Tuning a minibinder against ribosomal protein uS7

The target is small ribosomal subunit protein uS7, with this sequence: MGRITSSRSQLIGDPRHHSLLASKFINCLMLDGKKTTAQRVFYDALEEIGKRHEGEETPIEVFEAALENIKPYIEVRSKRVGGASYQVPMQVNKARQQSLAIRWILAAVRDKKGRPMALKLADELLAGFKKEGAAYTKRENTHRMADANKAFAHFAW

The starting design is a 73-residue minibinder: ESPETRRLKAELRRLLTIAFSTILRRFEAGELTTRQVERIVEYFLAMVHEYLNGNIRRAVELAKELMEEFGVN

The site lies mostly along a helical stretch at the target's C-terminal end. It runs from the polar K138, N141 and R144, past M145 and A148, to an aromatic cluster of F152, H154, F155 and W157. The target's V76 and Q87 join in from nearby strands.

The binder meets this surface with two helices. Helix 1 brings R13, L16, F20, L24 and F27, and helix 2 brings T34, V37, V41, F44, V48 and Y51. Each candidate makes one swap in the baseline, the best design so far, and is compared with it. All structures and binding effects here are model predictions, so experiments could tell a different story.

The first candidate swaps T to L at position 34, in helix 2, and ranks lower than the start. The threonine hydrogen bonds to the target's N141, which leucine's side chain cannot do. Losing that bond is a plausible cause, but the candidate has no reliable bound structure to check. The start remains the baseline.

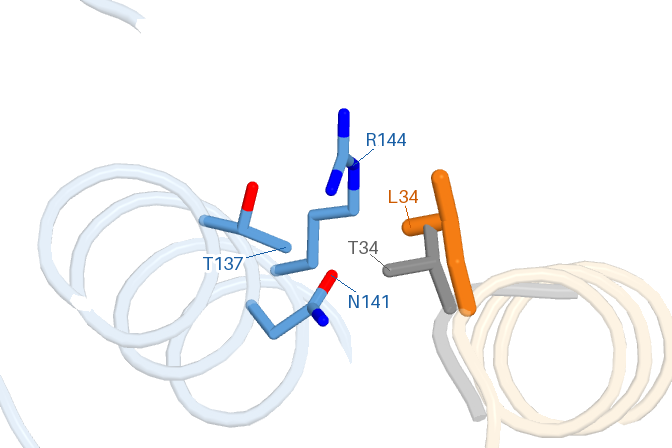
T to L at position 34, overlaid on the earlier pose, with the old side chain in gray, the new one in orange and target residues T137, N141 and R144 in blue. The close-ups each come from a single predicted structure, whose polar contacts are dashed; the text counts only contacts that most of the models share.

R to L at position 13, in helix 1, is expected to give a weaker binder. Arginine lies against the target's W157, and its long, positively charged side chain is a natural partner for an aromatic ring. Where leucine would sit is unclear, because this complex cannot be placed with confidence. R13 stays.

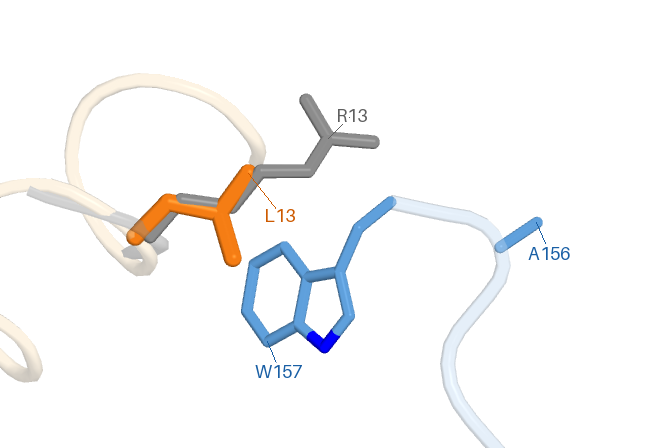
R to L at position 13, overlaid on the earlier pose, with the target's A156 and W157.

With V to A at position 41, the design ranks lower. This helix 2 valine rests on the target's R144 and A148. Alanine is shorter and may leave a gap there, although the modelled complex is too uncertain to show one. The valine is kept.

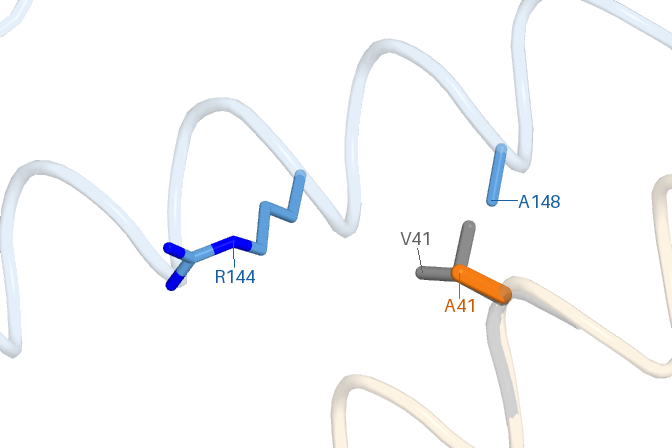
V to A at position 41, overlaid on the earlier pose, with the target's R144 and A148.

Swapping Y to G at position 51 also lowers the ranking. The tyrosine, on helix 2, leans against the target's F155. Glycine removes the ring and tends to loosen helices, and either effect could matter, but there is no dependable pose to help tell them apart. The baseline is unchanged.

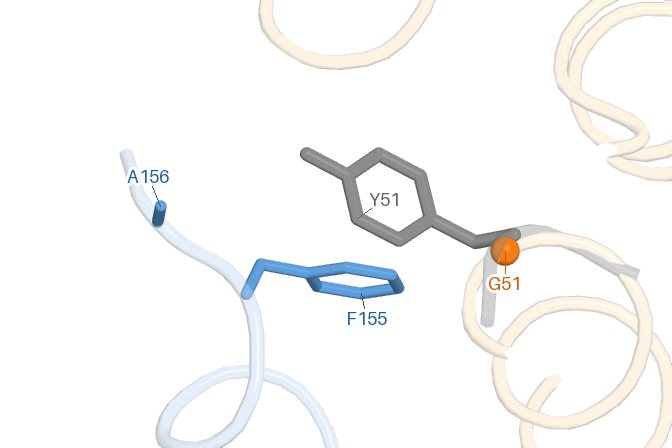
Y to G at position 51, overlaid on the earlier pose, with the target's F155 and A156.

The candidate with V to E at position 48 is expected to be a far stronger binder. Valine, on helix 2, touches the target's A151 and F155. Glutamate keeps both neighbors and reaches on to H154, forming a hydrogen bond. Elsewhere, binder V37 gains contact with target R144 and binder M47 with target F155, while the binder's L16, V41 and F44 lose touch with W157, A148 and F152, respectively. The gain could come from the new bond or simply from having a polar group here. This candidate becomes the baseline.

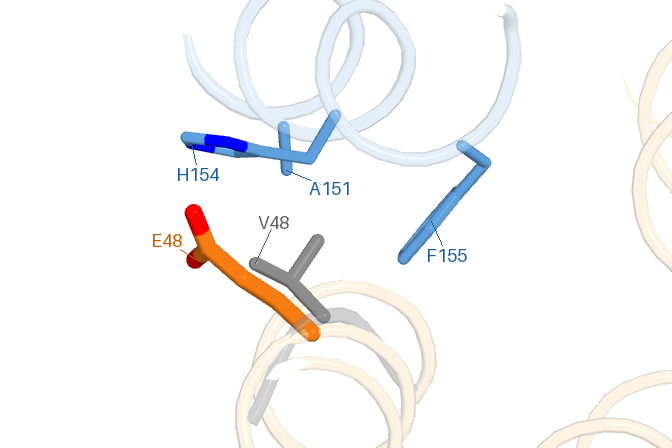
V to E at position 48, with the target's A151, H154 and F155.

E to N at position 48 ranks about level with that baseline. Asparagine contacts the target's F152 in place of A151, H154 and F155. It gives up the hydrogen bond at no clear cost, which suggests that the bond is dispensable. The baseline keeps glutamate.

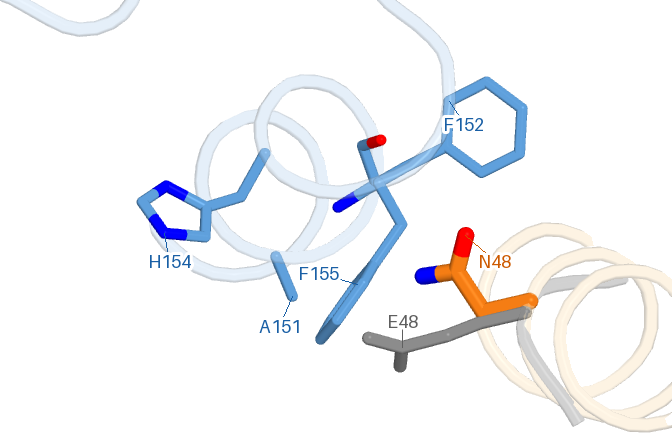
E to N at position 48, with the target's A151, F152, H154 and F155.

E to L at position 48 ranks far lower. Leucine nestles among the target's A151, F152 and F155, so it has no shortage of neighbors, although some helix 1 contacts with the target's F155 and A156 disappear. Leucine and asparagine are similar in size, and neither bonds to H154, so the likelier problem is leucine's hydrophobic character. The swap is dropped.

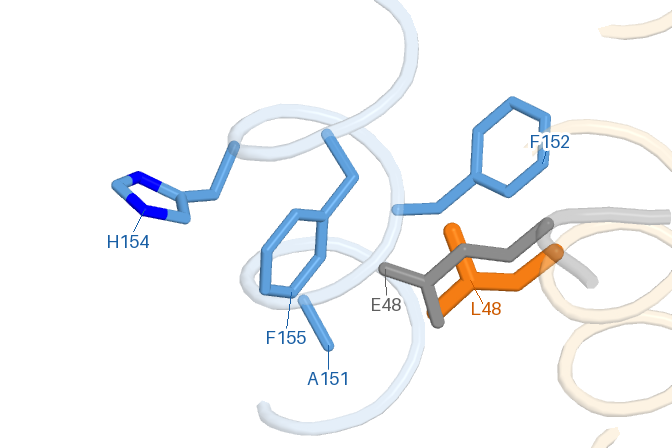
E to L at position 48, with the target's A151, F152, H154 and F155.

Changing E to S at position 48 makes little difference to the ranking. Serine only grazes the target's A151 and F155 and makes no bond to H154. Polar residues of quite different lengths thus fare alike, while valine and leucine trail far behind. Polarity appears to count for more than reach, and E48 carries forward.

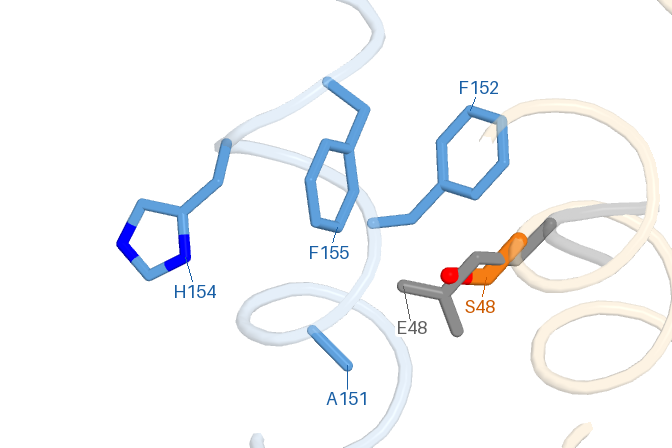
E to S at position 48, with the target's A151, F152, H154 and F155.

I to L at position 23, in helix 1, is expected to make a stronger binder. Isoleucine presses on the target's M145, whereas leucine hardly meets it, so direct contact does not explain the gain. Binder F44 regains the target's F152, while helix 1 loses some packing against F155 and A156. Leucine generally suits a helix better than isoleucine does, which may help. L23 joins E48 in the new baseline.

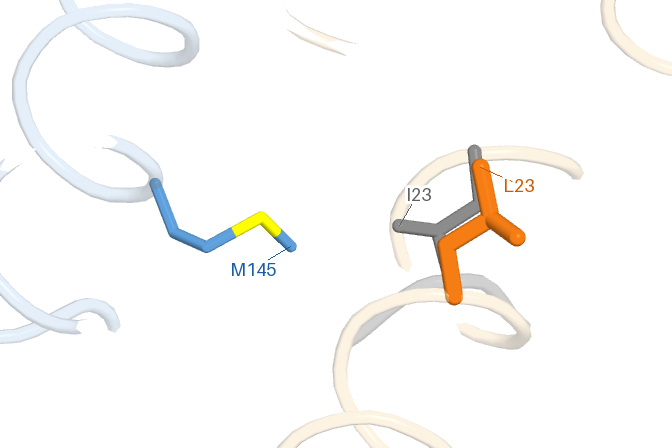
I to L at position 23, with the target's M145.

After a swap of I to V at position 40, the ranking is essentially unchanged. This helix 2 isoleucine only brushes the target's M145, and the shorter valine has no lasting contact with the target. There seems to be little to lose here, and the baseline keeps I40.

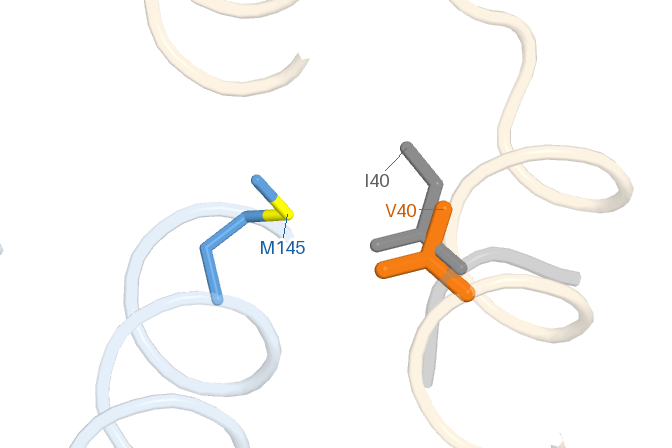
I to V at position 40, with the target's M145.

R to I at position 13 comes out about even. In this baseline, arginine lies against the target's W157 and hydrogen bonds to the backbone of A156. Isoleucine settles against F155 and A156 instead, and the binder's L12, L16 and F20 pick up contacts that may compensate. Leucine at this position ranks lower in the starting design, but both the residue and the background differ, so the cause of the contrast is unclear. R13 remains.

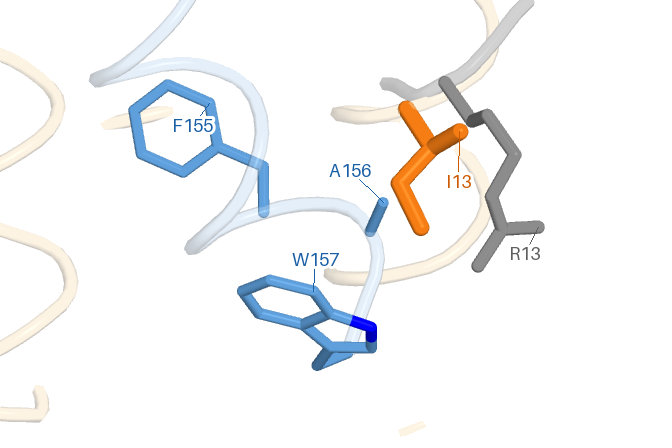
R to I at position 13, with the target's F155, A156 and W157.

The candidate with Y to W at position 51 ranks alongside the baseline. Tyrosine here both touches the target's F155 and hydrogen bonds to its backbone. Tryptophan keeps the contact without the bond. Together with the glycine result, this suggests that a large ring matters more than the hydroxyl group. Y51 is retained.

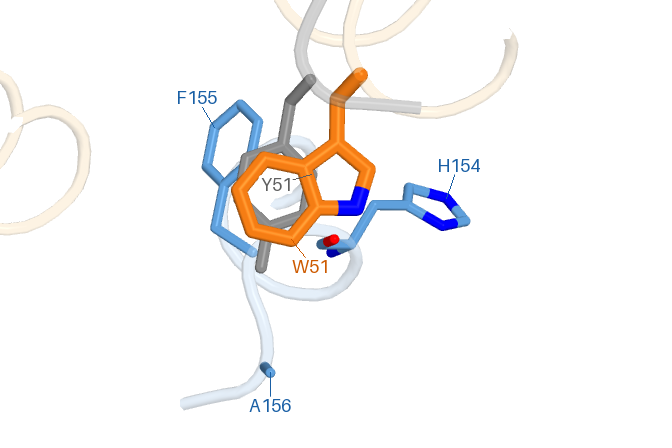
Y to W at position 51, with the target's H154, F155 and A156.

L to M at position 16, in helix 1, is expected to bind about as well as the baseline. Both side chains rest against the target's F152, as befits two hydrophobic residues of similar size. The baseline does not change.

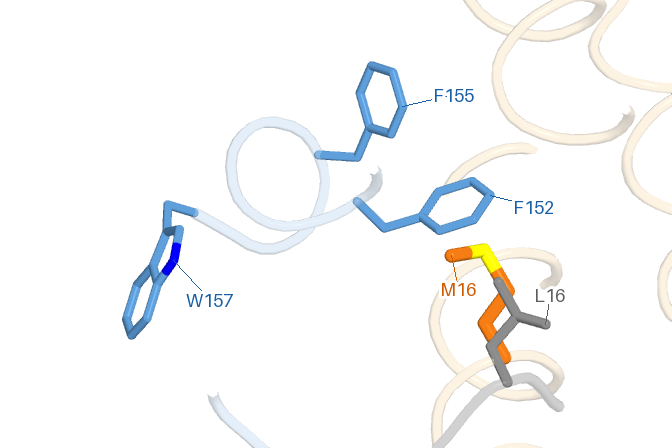
L to M at position 16, with the target's F152, F155 and W157.

E to V at position 48 restores the starting residue and ranks far lower. The valine candidate has no trustworthy bound arrangement. In the current baseline, glutamate touches the target's A151 and F155 without bonding to H154, yet it is still strongly preferred. That again points to polarity as the useful property, and E48 stays.

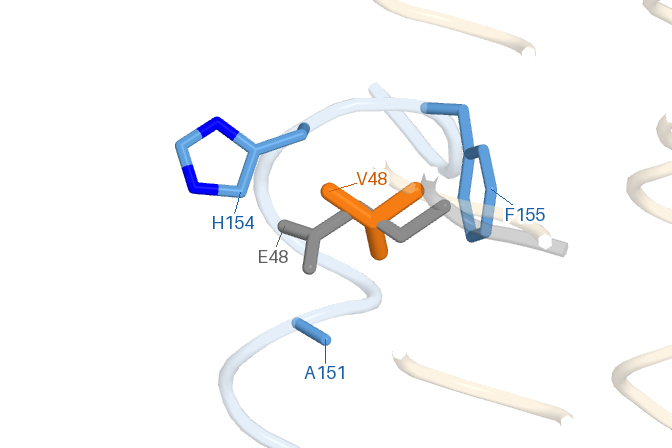
E to V at position 48, with the target's A151, H154 and F155.

With V to Y at position 37, the design is expected to be a far weaker binder. This helix 2 valine fits among the target's N141, R144 and M145. Tyrosine is probably too bulky for that space, though the prediction offers no firm pose in which to see a clash. The swap is set aside.

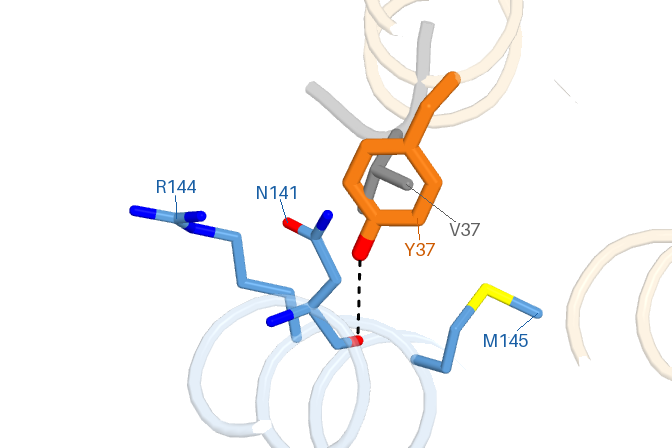
V to Y at position 37, with the target's N141, R144 and M145.

T to Y at position 34 ranks far below the baseline. Tyrosine trades threonine's hydrogen bond with the target's N141 for one with R144, and lies against T137 and R144. The new contacts evidently do not make up for the change. Since leucine also ranks lower here, the position seems to prefer a small polar residue that can pair with N141. T34 is kept.

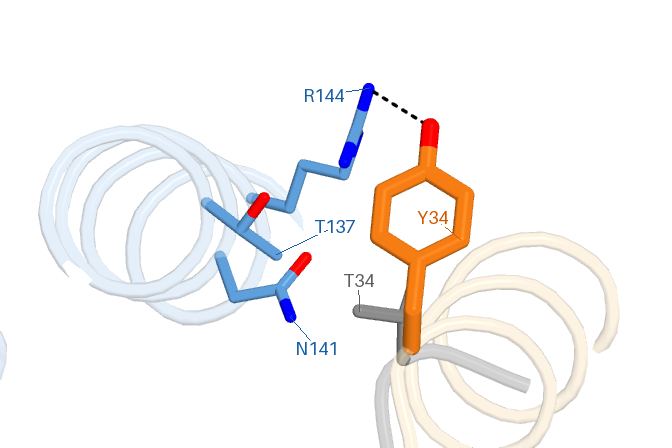
T to Y at position 34, with the target's T137, N141 and R144.

Swapping L to G at position 16 ranks higher. Leucine sits against the target's F152, which glycine scarcely reaches. Around it, binder L12 gains contact with target F155 and binder F20 with target A148. Binder R13 now rests on A156, giving up W157 and its backbone hydrogen bond. Glycine usually costs helix stability, but removing bulk may let helix 1 settle differently against the target, an option that methionine would not offer. G16 enters the baseline alongside L23 and E48.

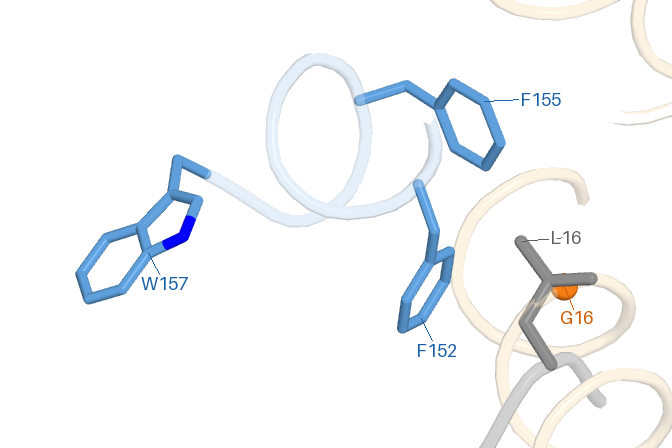
L to G at position 16, with the target's F152, F155 and W157.

E to G at position 28 leaves the ranking about where it is. This helix 1 glutamate only skims the target's V76 and K138, and glycine retains a faint contact with K138. The side chain appears to contribute little, and the baseline keeps E28.

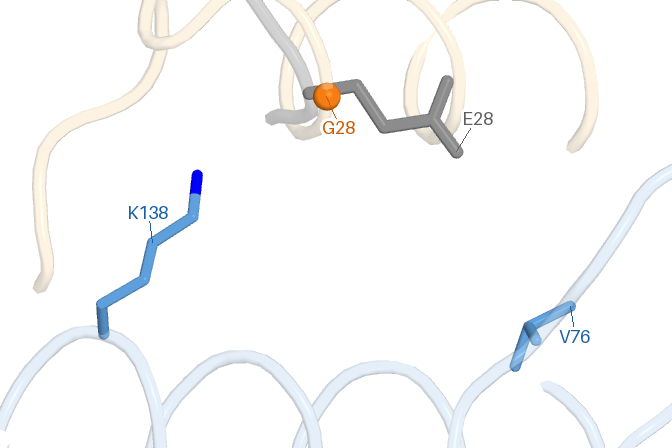
E to G at position 28, with the target's V76 and K138.

L to Q at position 45, in helix 2, ranks much the same as the baseline. Both residues make only glancing contact with the target's A151, which may be why polarity matters so little here compared with position 48. The swap is not carried forward.

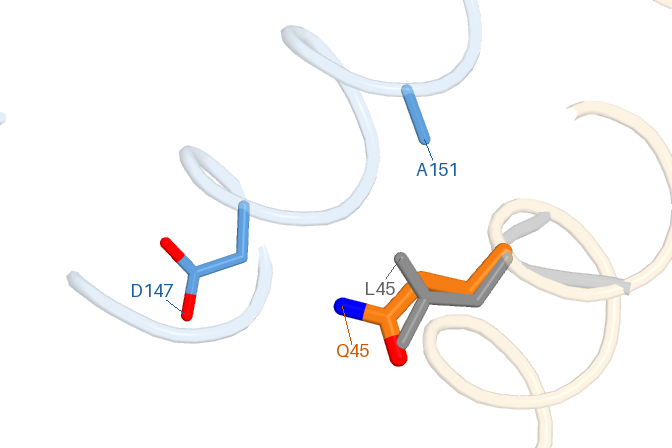
L to Q at position 45, with the target's D147 and A151.

The best design overall combines L to G at position 16, I to L at position 23 and V to E at position 48. It is expected to be a far stronger binder than the start, and its interface is predicted with confidence.

Its sequence is: ESPETRRLKAELRRLGTIAFSTLLRRFEAGELTTRQVERIVEYFLAMEHEYLNGNIRRAVELAKELMEEFGVN

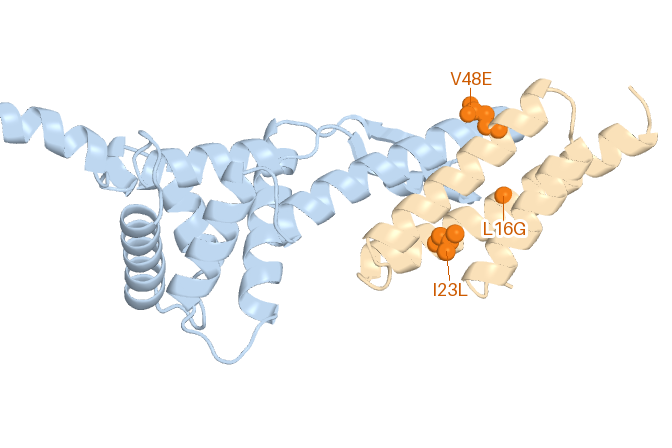
The whole final complex, with the target in pale blue, the binder in pale orange and the side chains that differ from the start as orange spheres.

For this target, the predictions favor a hydrophobic core with polar residues at particular spots around it. On helix 1, F20 and L24 cover the target's V76, Q87 and M145, while F27 lies across K138, N141, T142 and M145. On helix 2, F44 meets the target's A148, F152 and F155, and E38 forms a salt bridge with R144. The binder's L12 and M47 add to the packing around F155. None of these binder positions is varied here, so their roles rest on the modelled structure alone.

Among the binder positions that are varied, the predictions favor a polar residue at 48, where glutamate, asparagine and serine all serve. They favor threonine at 34 to pair with the target's N141, compact valines at 37 and 41 against R144, and a large aromatic at 51 against F155. Leucine at 23 and glycine at 16 are preferred even though each touches the target less than the residue it replaces. Positions 28, 40 and 45 tolerate the swaps tried, and the evidence at 13 is mixed. The choices to avoid are valine or leucine at 48, bulky residues at 34 or 37, and trimming away the side chains at 41 or 51.